Fitting a nanobody to a terminase large subunit gp17-like C-terminal domain-containing protein

This site asks a binder to do several kinds of chemistry at once: satisfy the backbone groups of exposed strands, cover aromatic side chains on those strands and a nearby helix, and accommodate both positive and negative charges around them. The target is a bacterial protein annotated as containing a terminase large subunit gp17-like C-terminal domain, and the binder is a 123-residue nanobody. All structures and effects on binding here are computed rather than measured, and reflect how a predictive model judges the interface.

Target sequence: MTWVDIRTAYPNQWLIVEALEAYTDAQSQRILSRIAVIESCGDGGAAMKRYRELHNEYPSRELYFVHTSRQNLDIQERHWLGVRRGAAKVS

Starting nanobody: ELQLVESGGGLVQAGGSLTVSCAASGFTSSIKTMGWSRQAPGKERELVAMIENDGLTAYADTVEGRFTISRDNAKNTLYLQMNSLKPEDTAMYYCVATESYAFNIYRPRYPYWGQGTQVTVSG

This is the structural model for those sequences.
């Protein structure tokens, strides 16, 4: 399914989804061209819990949790240059 | 570059309350989601709360009803109000931010973490 198809079938709810086909474009955006719905969750907390459980069991699967109110996924895979791990100017 | 600086951690008695804050500075315009992750000694990090740029929130079941995430967009500041604290809440609390609505904290492109602020709950 595409993200548009998923939003139509599962309106206004939290999902666990898997990227079955995906690539990262020249602008570092992750494009999910084929997506499976793994679970529908009752709320965001349930989605966070199920996501962690599924990752622990299947660490190689590309899983996301997301709310279907989002028209676009906006997954950004920026290069690490310029990313900082802590406060830059803590005195 | 985006910088995240946590503050407000400290020692608190069980049953008490504490607010931790995260000041975001620098390149903030692309951030879709902010949240709080925590790591207790000897445990893996866990996401405890998140808030998206339109106010959609999610909480881990271990903190729901006790913790409240909020954001002051004018100050680029994220808050976590923690009530009814338990010794199990003792952890280093990290501010996290992402440019995505779809959450995958296990990919290497989760780009922004603060240095953390320690919360210790005694009793």
């Amino acid at each position: 399914m595409t993200w548009v198809d998923i939003r139509t079938a599962y309106p206004n709810q939290w999902l666990i989804v898997e990227a079955l086909e995906a690539y990262t474009d020249a602008q570092s955006q992750r494009i999910l061209s084929r997506i499976a719905v793994i679970e529908s969750c009752g709320d965001g907390g349930a989605a966070m819990k199920r996501y962690r459980e599924l990752h622990n069991e299947y660490p190689s699967r590309e899983l996301y949790f997301v709310h279907t109110s989002r028209q676009n996924l906006d997954i950004q895979e920026r290069h690490w240059l310029g990313v900082r791990r802590g406060a830059a100017k803590v005195s | 570059e985006l910088q995240l600086v946590e503050s407000g951690g400290g020692l608190v008695q069980a049953g008490g309350s504490l607010t931790v804050s995260c000041a975001a500075s620098g390149f903030t315009s692309s951030i879709k989601t902010m949240g709080w992750s925590r790591q207790a000694p000897g445990k893996e990090r866990e996401l405890v709360a998140m808030i998206e740029n339109d106010g959609l929130t999610a909480y881990a079941d271990t903190v729901e009803g006790r913790f409240t995430i909020s954001r002051d967009n004018a100050k680029n500041t994220l808050y976590l109000q923690m009530n009814s604290l338990k010794p199990e809440d003792t952890a280093m609390y990290y501010c996290v931010a992402t440019e995505s609505y779809a959450f995958n904290i296990y990919r290497p492109r989760y780009p922004y973490w603060g240095q953390g602020t320690q919360v210790t709950v005694s009793g």

Residues are numbered sequentially along each chain, not by an antibody scheme. At the start, the binder's CDR3 loop lies along the target's strands and reaches the helix, while CDR2 residues Glu52 and Asp54 form salt bridges with target Arg70. Each variant is made from the best design so far and compared with it, and only improvements are carried forward.

Y101M replaces a CDR3 tyrosine that rests against target Arg70 and shares a backbone hydrogen bond with target Leu73. The change is expected to weaken binding greatly. No reliable bound arrangement emerges. Methionine can offer the same backbone bond, so the missing ring is the likelier cause.

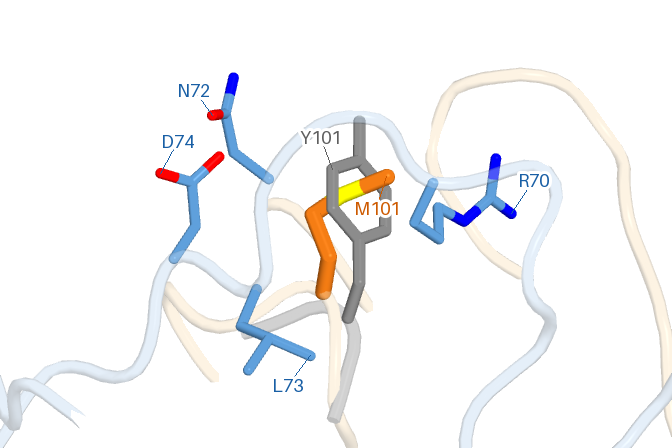
Y101M, with the old side chain gray, the new one orange, and target residues including Arg70, Leu73 and Asp74 blue. Each close-up shows one of several predicted models, with close polar atoms joined by dashes; some don't hold up in repeat predictions, and the text doesn't count them.

Y106L changes a CDR3 tyrosine that lies against Tyr51 and His55 on the target's helix. In the prediction, this variant performs worse than the starting design. Leucine keeps only the His55 contact, and binder Asn104 loses its hydrogen bond to target Tyr51. Neighbouring side chains add some packing, but apparently cannot make up for a broad, flat ring.

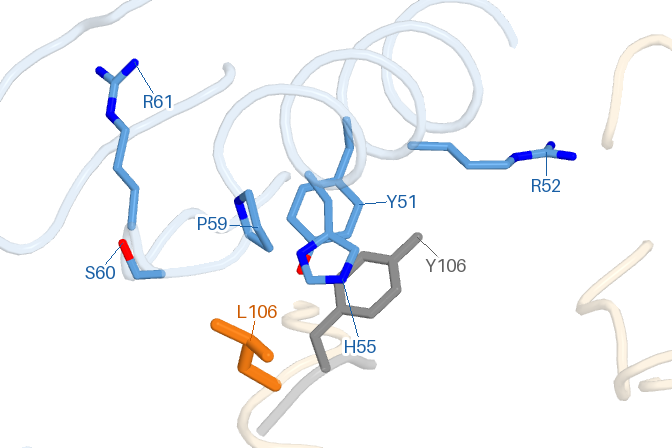
Y106L beside target Tyr51, Arg52 and His55.

F103Y adds a hydroxyl to a CDR3 residue that meets target Phe65 through both packing and a backbone hydrogen bond. It is predicted to be favorable for binding and is carried forward. Tyrosine keeps both interactions and also reaches target Trp14, so the longer side chain probably covers this aromatic patch more fully.

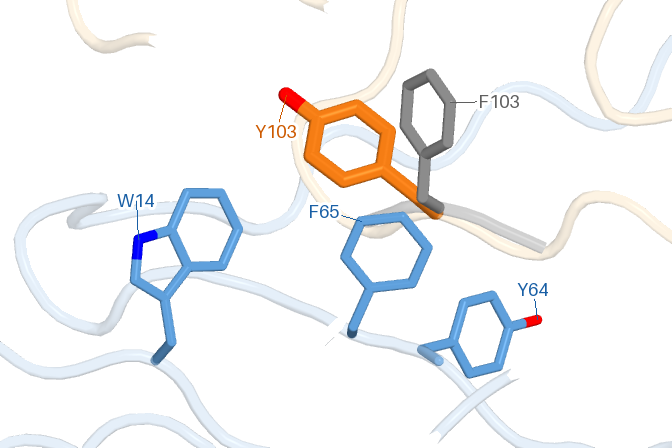
F103Y beside target Trp14, Tyr64 and Phe65.

Y103G/R109N alters that tyrosine, now against target Trp14 and Phe65, along with a CDR3 arginine touching target Glu77. When the pair is introduced, modelled binding declines sharply. The nanobody cannot be placed with confidence. Glycine removes the ring and loosens the backbone, a plausible cause, though this variant cannot separate the two changes.

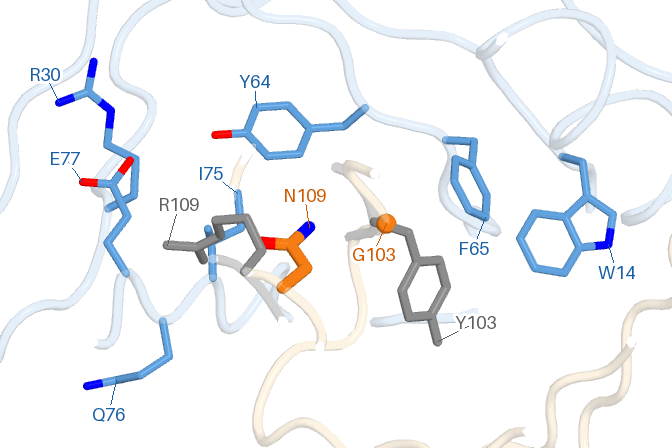
Y103G/R109N with target residues including Trp14, Phe65 and Glu77.

S100K replaces a CDR3 serine that hydrogen-bonds to the target backbone at Asp74 and Gln76. It is expected to weaken binding severely. No dependable complex is found. A serine this close to the target's main chain probably occupies too little space for a long, charged lysine to take its place.

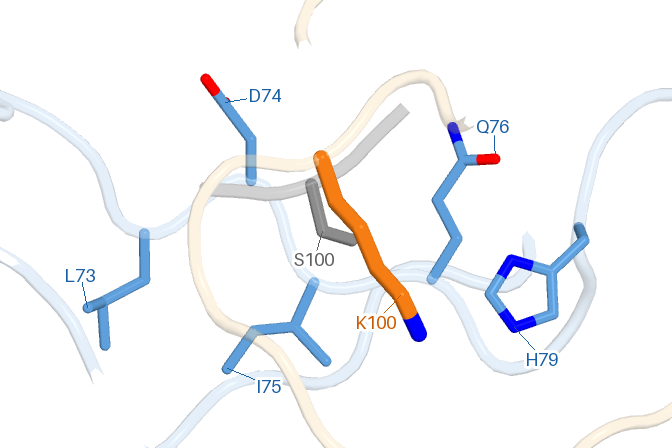
S100K beside target Asp74, Ile75 and Gln76.

Y110R changes a CDR3 tyrosine that has no consistent target contact at this stage. The variant is computed to perform far worse than the best design so far. Its placement is uncertain, and direct contacts do not explain the loss. The ring may help support the loop's shape.

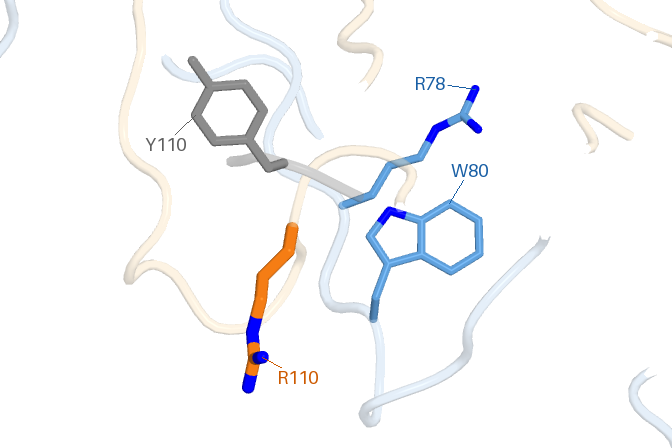
Y110R laid onto the earlier design's pose, with target Arg78 and Trp80.

N104F replaces a CDR3 asparagine that hydrogen-bonds to target Tyr51 and the backbone of target Leu63 while touching target Tyr64. The change is predicted to be strongly unfavorable. No convincing binding mode remains. A phenyl ring cannot make the amide's hydrogen bonds and is probably too bulky here, despite the aromatic surroundings.

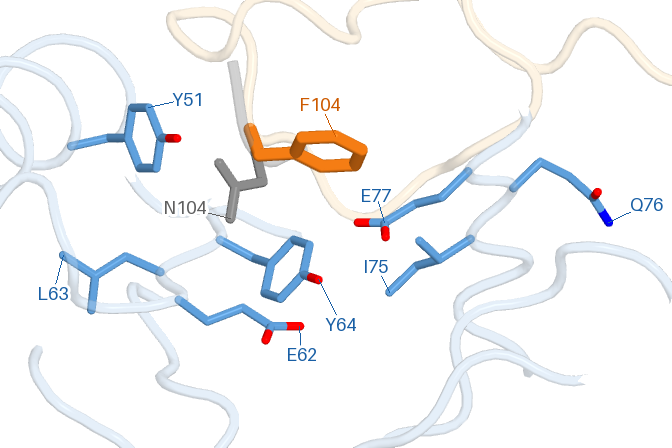
N104F among target Tyr51, Leu63 and Tyr64.

S100R puts arginine in place of the CDR3 serine that bonds to the main chain of target Asp74 and Gln76. When it is introduced into the best design so far, predicted binding drops steeply. The nanobody has no well-defined position on the target. Arginine can donate hydrogen bonds, but like lysine it is long and positively charged, and it probably cannot fit where the small hydroxyl sits.

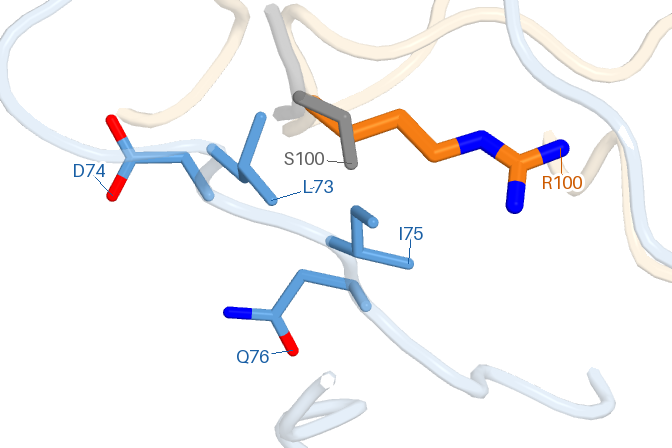
S100R beside target Leu73, Asp74, Ile75 and Gln76.

Y59S shortens a CDR2 tyrosine that only grazes target Gly44, Gly45 and Met48. The change is expected to leave binding about as it is, so tyrosine stays. Serine still brushes target Gly45 and Met48, suggesting that a ring so lightly engaged contributes little.

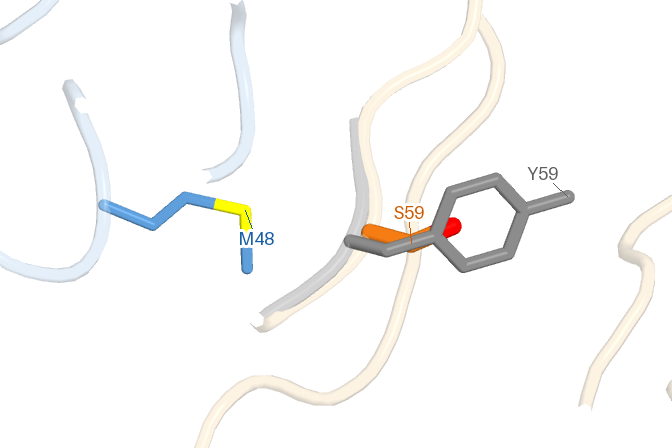
Y59S near target Met48.

Y106N puts a small amide in place of the ring lying against target Tyr51 and His55. In the prediction, the variant performs worse than the best design so far. Asparagine hardly reaches His55, and binder Tyr103 trades its contact with target Trp14 for one with Tyr51. As with leucine, the likely problem is poorer coverage of the helix.

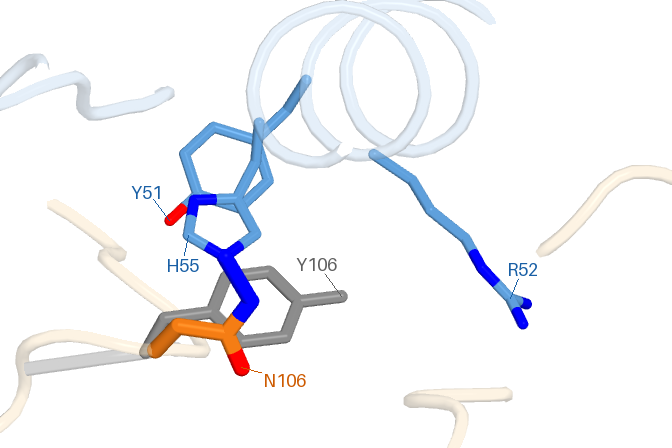
Y106N beside target Tyr51, Arg52 and His55.

Y106F/P111A removes the hydroxyl from that same tyrosine and replaces a CDR3 proline resting on target Trp80. The pair is predicted to be strongly favorable for binding, and both changes are kept. Phe106 contacts target Tyr51, Arg52 and His55, while Ala111 just brushes target Arg78. The nanobody shifts: its Arg107 gains hydrogen bonds to the target backbone at Pro59 and Arg61, its Leu56 leaves target Trp14 and His67, and its Asp61 loses a salt bridge to target Lys49. A less polar ring, a freer backbone or both may allow better seating, and neither change can be credited alone.

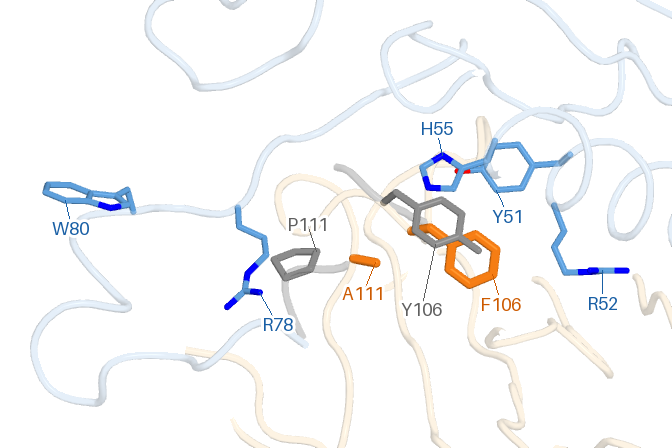
Y106F/P111A with target Tyr51, Arg52, His55, Arg78 and Trp80.

N104D puts a charge on the residue that hydrogen-bonds to target Tyr51 and touches target Tyr64. When it is introduced, computed binding declines. Aspartate retains both contacts, so they do not explain the result. One possibility is the cost of partly removing a carboxylate from water, which exceeds that for a neutral amide.

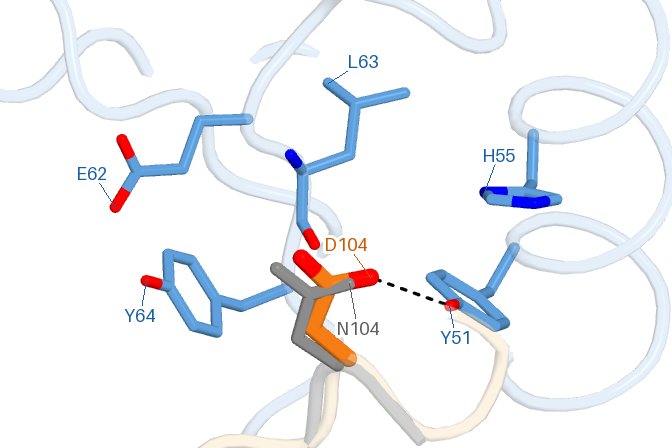
N104D among target Tyr51, Glu62 and Tyr64.

A102S adds a hydroxyl to a CDR3 alanine nestled among target Tyr64, Val66, Leu73 and Ile75. It is expected to weaken binding greatly. Serine keeps only the Val66 contact, the nanobody shifts, and binder Ile105 loses its backbone hydrogen bond to target Tyr51. This nonpolar pocket probably offers a hydroxyl nothing to replace its bonds with water.

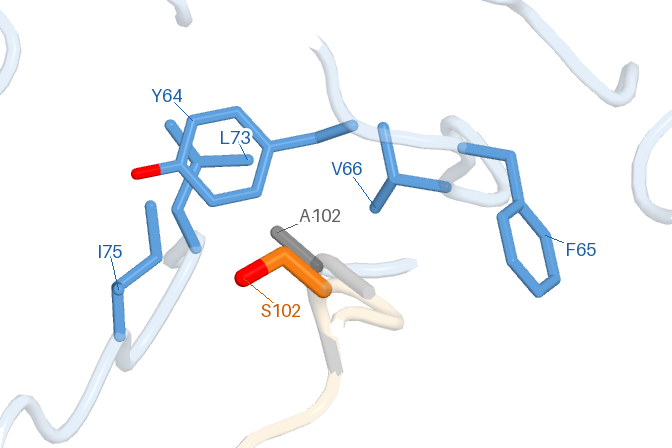
A102S among target Tyr64, Val66, Leu73 and Ile75.

R109N replaces an arginine that now forms a salt bridge with target Glu77 and a backbone hydrogen bond with target Arg78. The variant is predicted to perform on par with the best design so far, and arginine stays. Asparagine keeps the backbone bond and lies against Arg78, so the salt bridge seems dispensable. This also points to glycine as the trouble in Y103G/R109N, although the surrounding design has since changed.

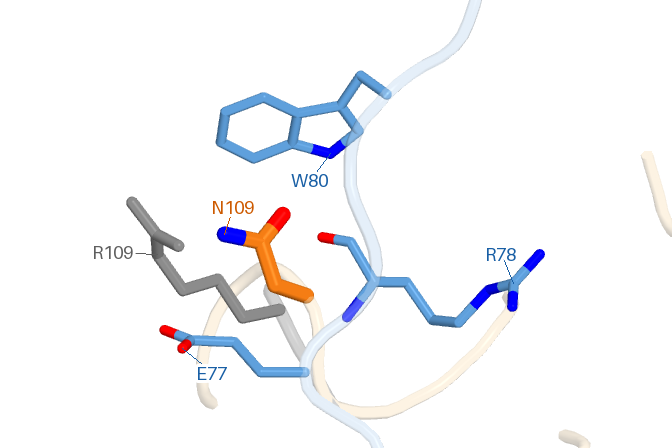
R109N beside target Glu77, Arg78 and Trp80.

I105L moves the branch point of a CDR3 residue whose backbone hydrogen-bonds to target Tyr51. The change is computed to be favorable for binding and is carried forward. That bond persists, while binder Tyr101 gains contact with target Asp74 and binder Ala102 gains a backbone hydrogen bond with target Leu73. Branching farther from the main chain may let the loop settle more closely.

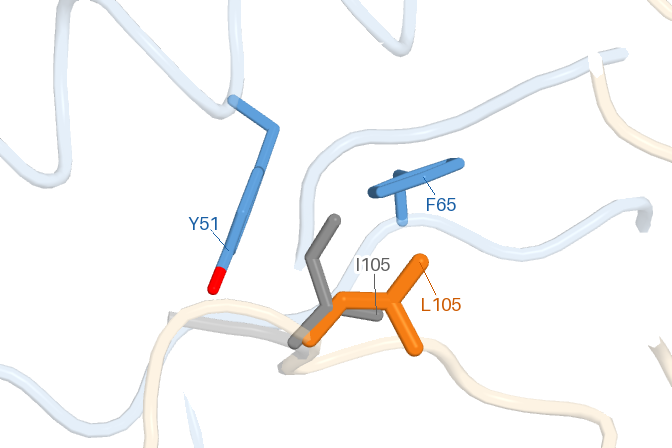
I105L near target Tyr51 and Phe65.

S100F/A102I enlarges both the serine bonded to the backbone of target Gln76 and the alanine in the target's nonpolar pocket. With both in place, modelled binding falls sharply. No trustworthy complex results. Crowding is the likely reason, but it could arise at either position or both.

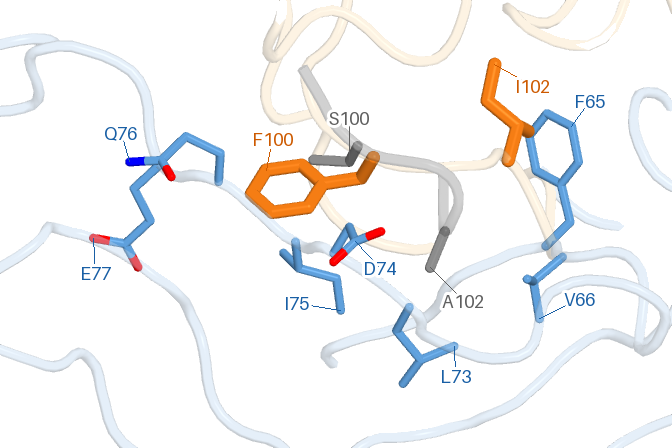
S100F/A102I laid onto the earlier design's pose, with target Val66, Leu73, Ile75 and Gln76.

Y103F/L105V changes the tyrosine against target Trp14 and Phe65 and the leucine whose backbone bonds to target Tyr51. The pair is expected to weaken binding severely. Phe103 holds Phe65 but loses Trp14, Val105 scarcely meets Tyr51, and binder residues 102, 106 and 107 lose hydrogen bonds. Both changes may contribute, since one undoes an earlier gain and the other restores branching next to the backbone.

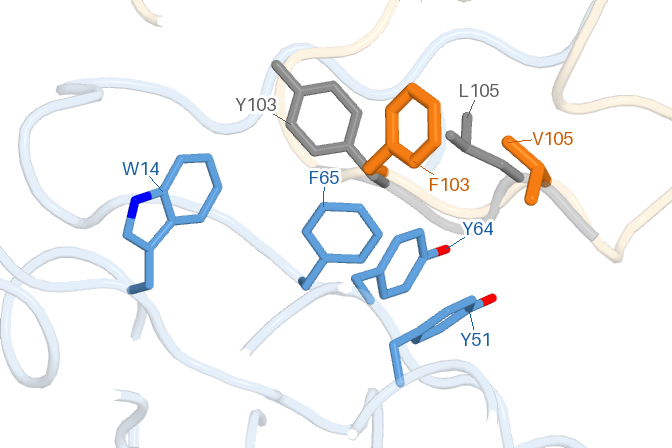
Y103F/L105V with target Trp14, Tyr51, Tyr64 and Phe65.

P108G replaces a CDR3 proline that makes only glancing contact with target Arg78. In the prediction, this variant performs far worse than the best design so far. Glycine has no lasting target contact, and distant interactions change, with binder Leu47 leaving target Phe65 and binder Met50 leaving target Met48. Proline probably matters by restraining the loop, which flexible glycine cannot do.

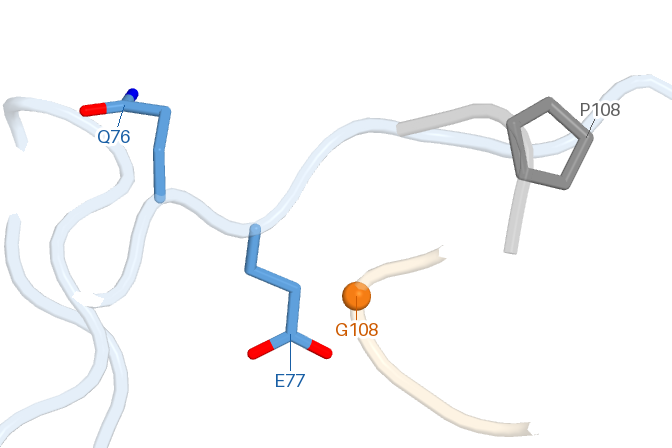
P108G, with the old binder laid onto the new pose, near target Gln76 and Glu77.

The best design overall carries F103Y/I105L/Y106F/P111A. It is predicted to bind far better than the starting nanobody, and its interface is modelled with confidence.

Final nanobody: ELQLVESGGGLVQAGGSLTVSCAASGFTSSIKTMGWSRQAPGKERELVAMIENDGLTAYADTVEGRFTISRDNAKNTLYLQMNSLKPEDTAMYYCVATESYAYNLFRPRYAYWGQGTQVTVSG

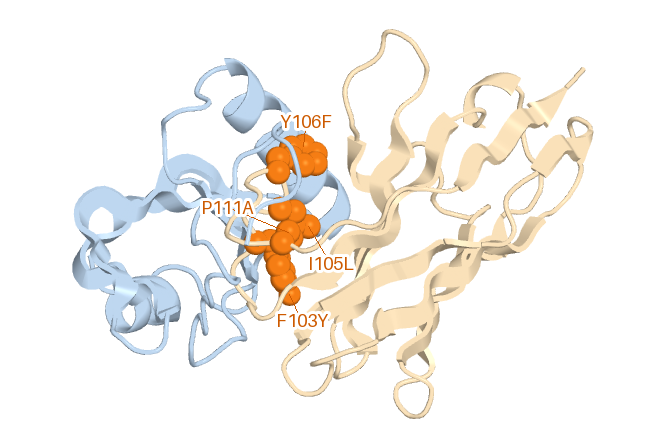
The whole final complex, with the target pale blue, the binder pale orange and the side chains that differ from the start as orange spheres.

The predictions favor an interface carried by CDR3, whose backbone pairs with target Phe65, Leu73 and Arg78. Along that loop they favor a small hydrogen-bonding serine at 100, tyrosine at 101 against target Arg70, and alanine at 102 in the nonpolar pocket. Tyrosine at 103 spans target Trp14 and Phe65, neutral asparagine at 104 bonds to target Tyr51, and leucine is preferred at 105. Position 106 wants an aromatic ring against the target's helix, with phenylalanine doing best when accompanied by alanine at 111.

Binder positions 59 and 109 each tolerate the smaller polar residue tried there. The predictions argue against long side chains at 100, polarity and probably bulk at 102, a ring or negative charge at 104, and giving up the aromatic rings at 101, 103 or 106. They also favor keeping binder Pro108 and Tyr110, since a residue that shows little contact in one model may still hold the loop in the shape this target needs.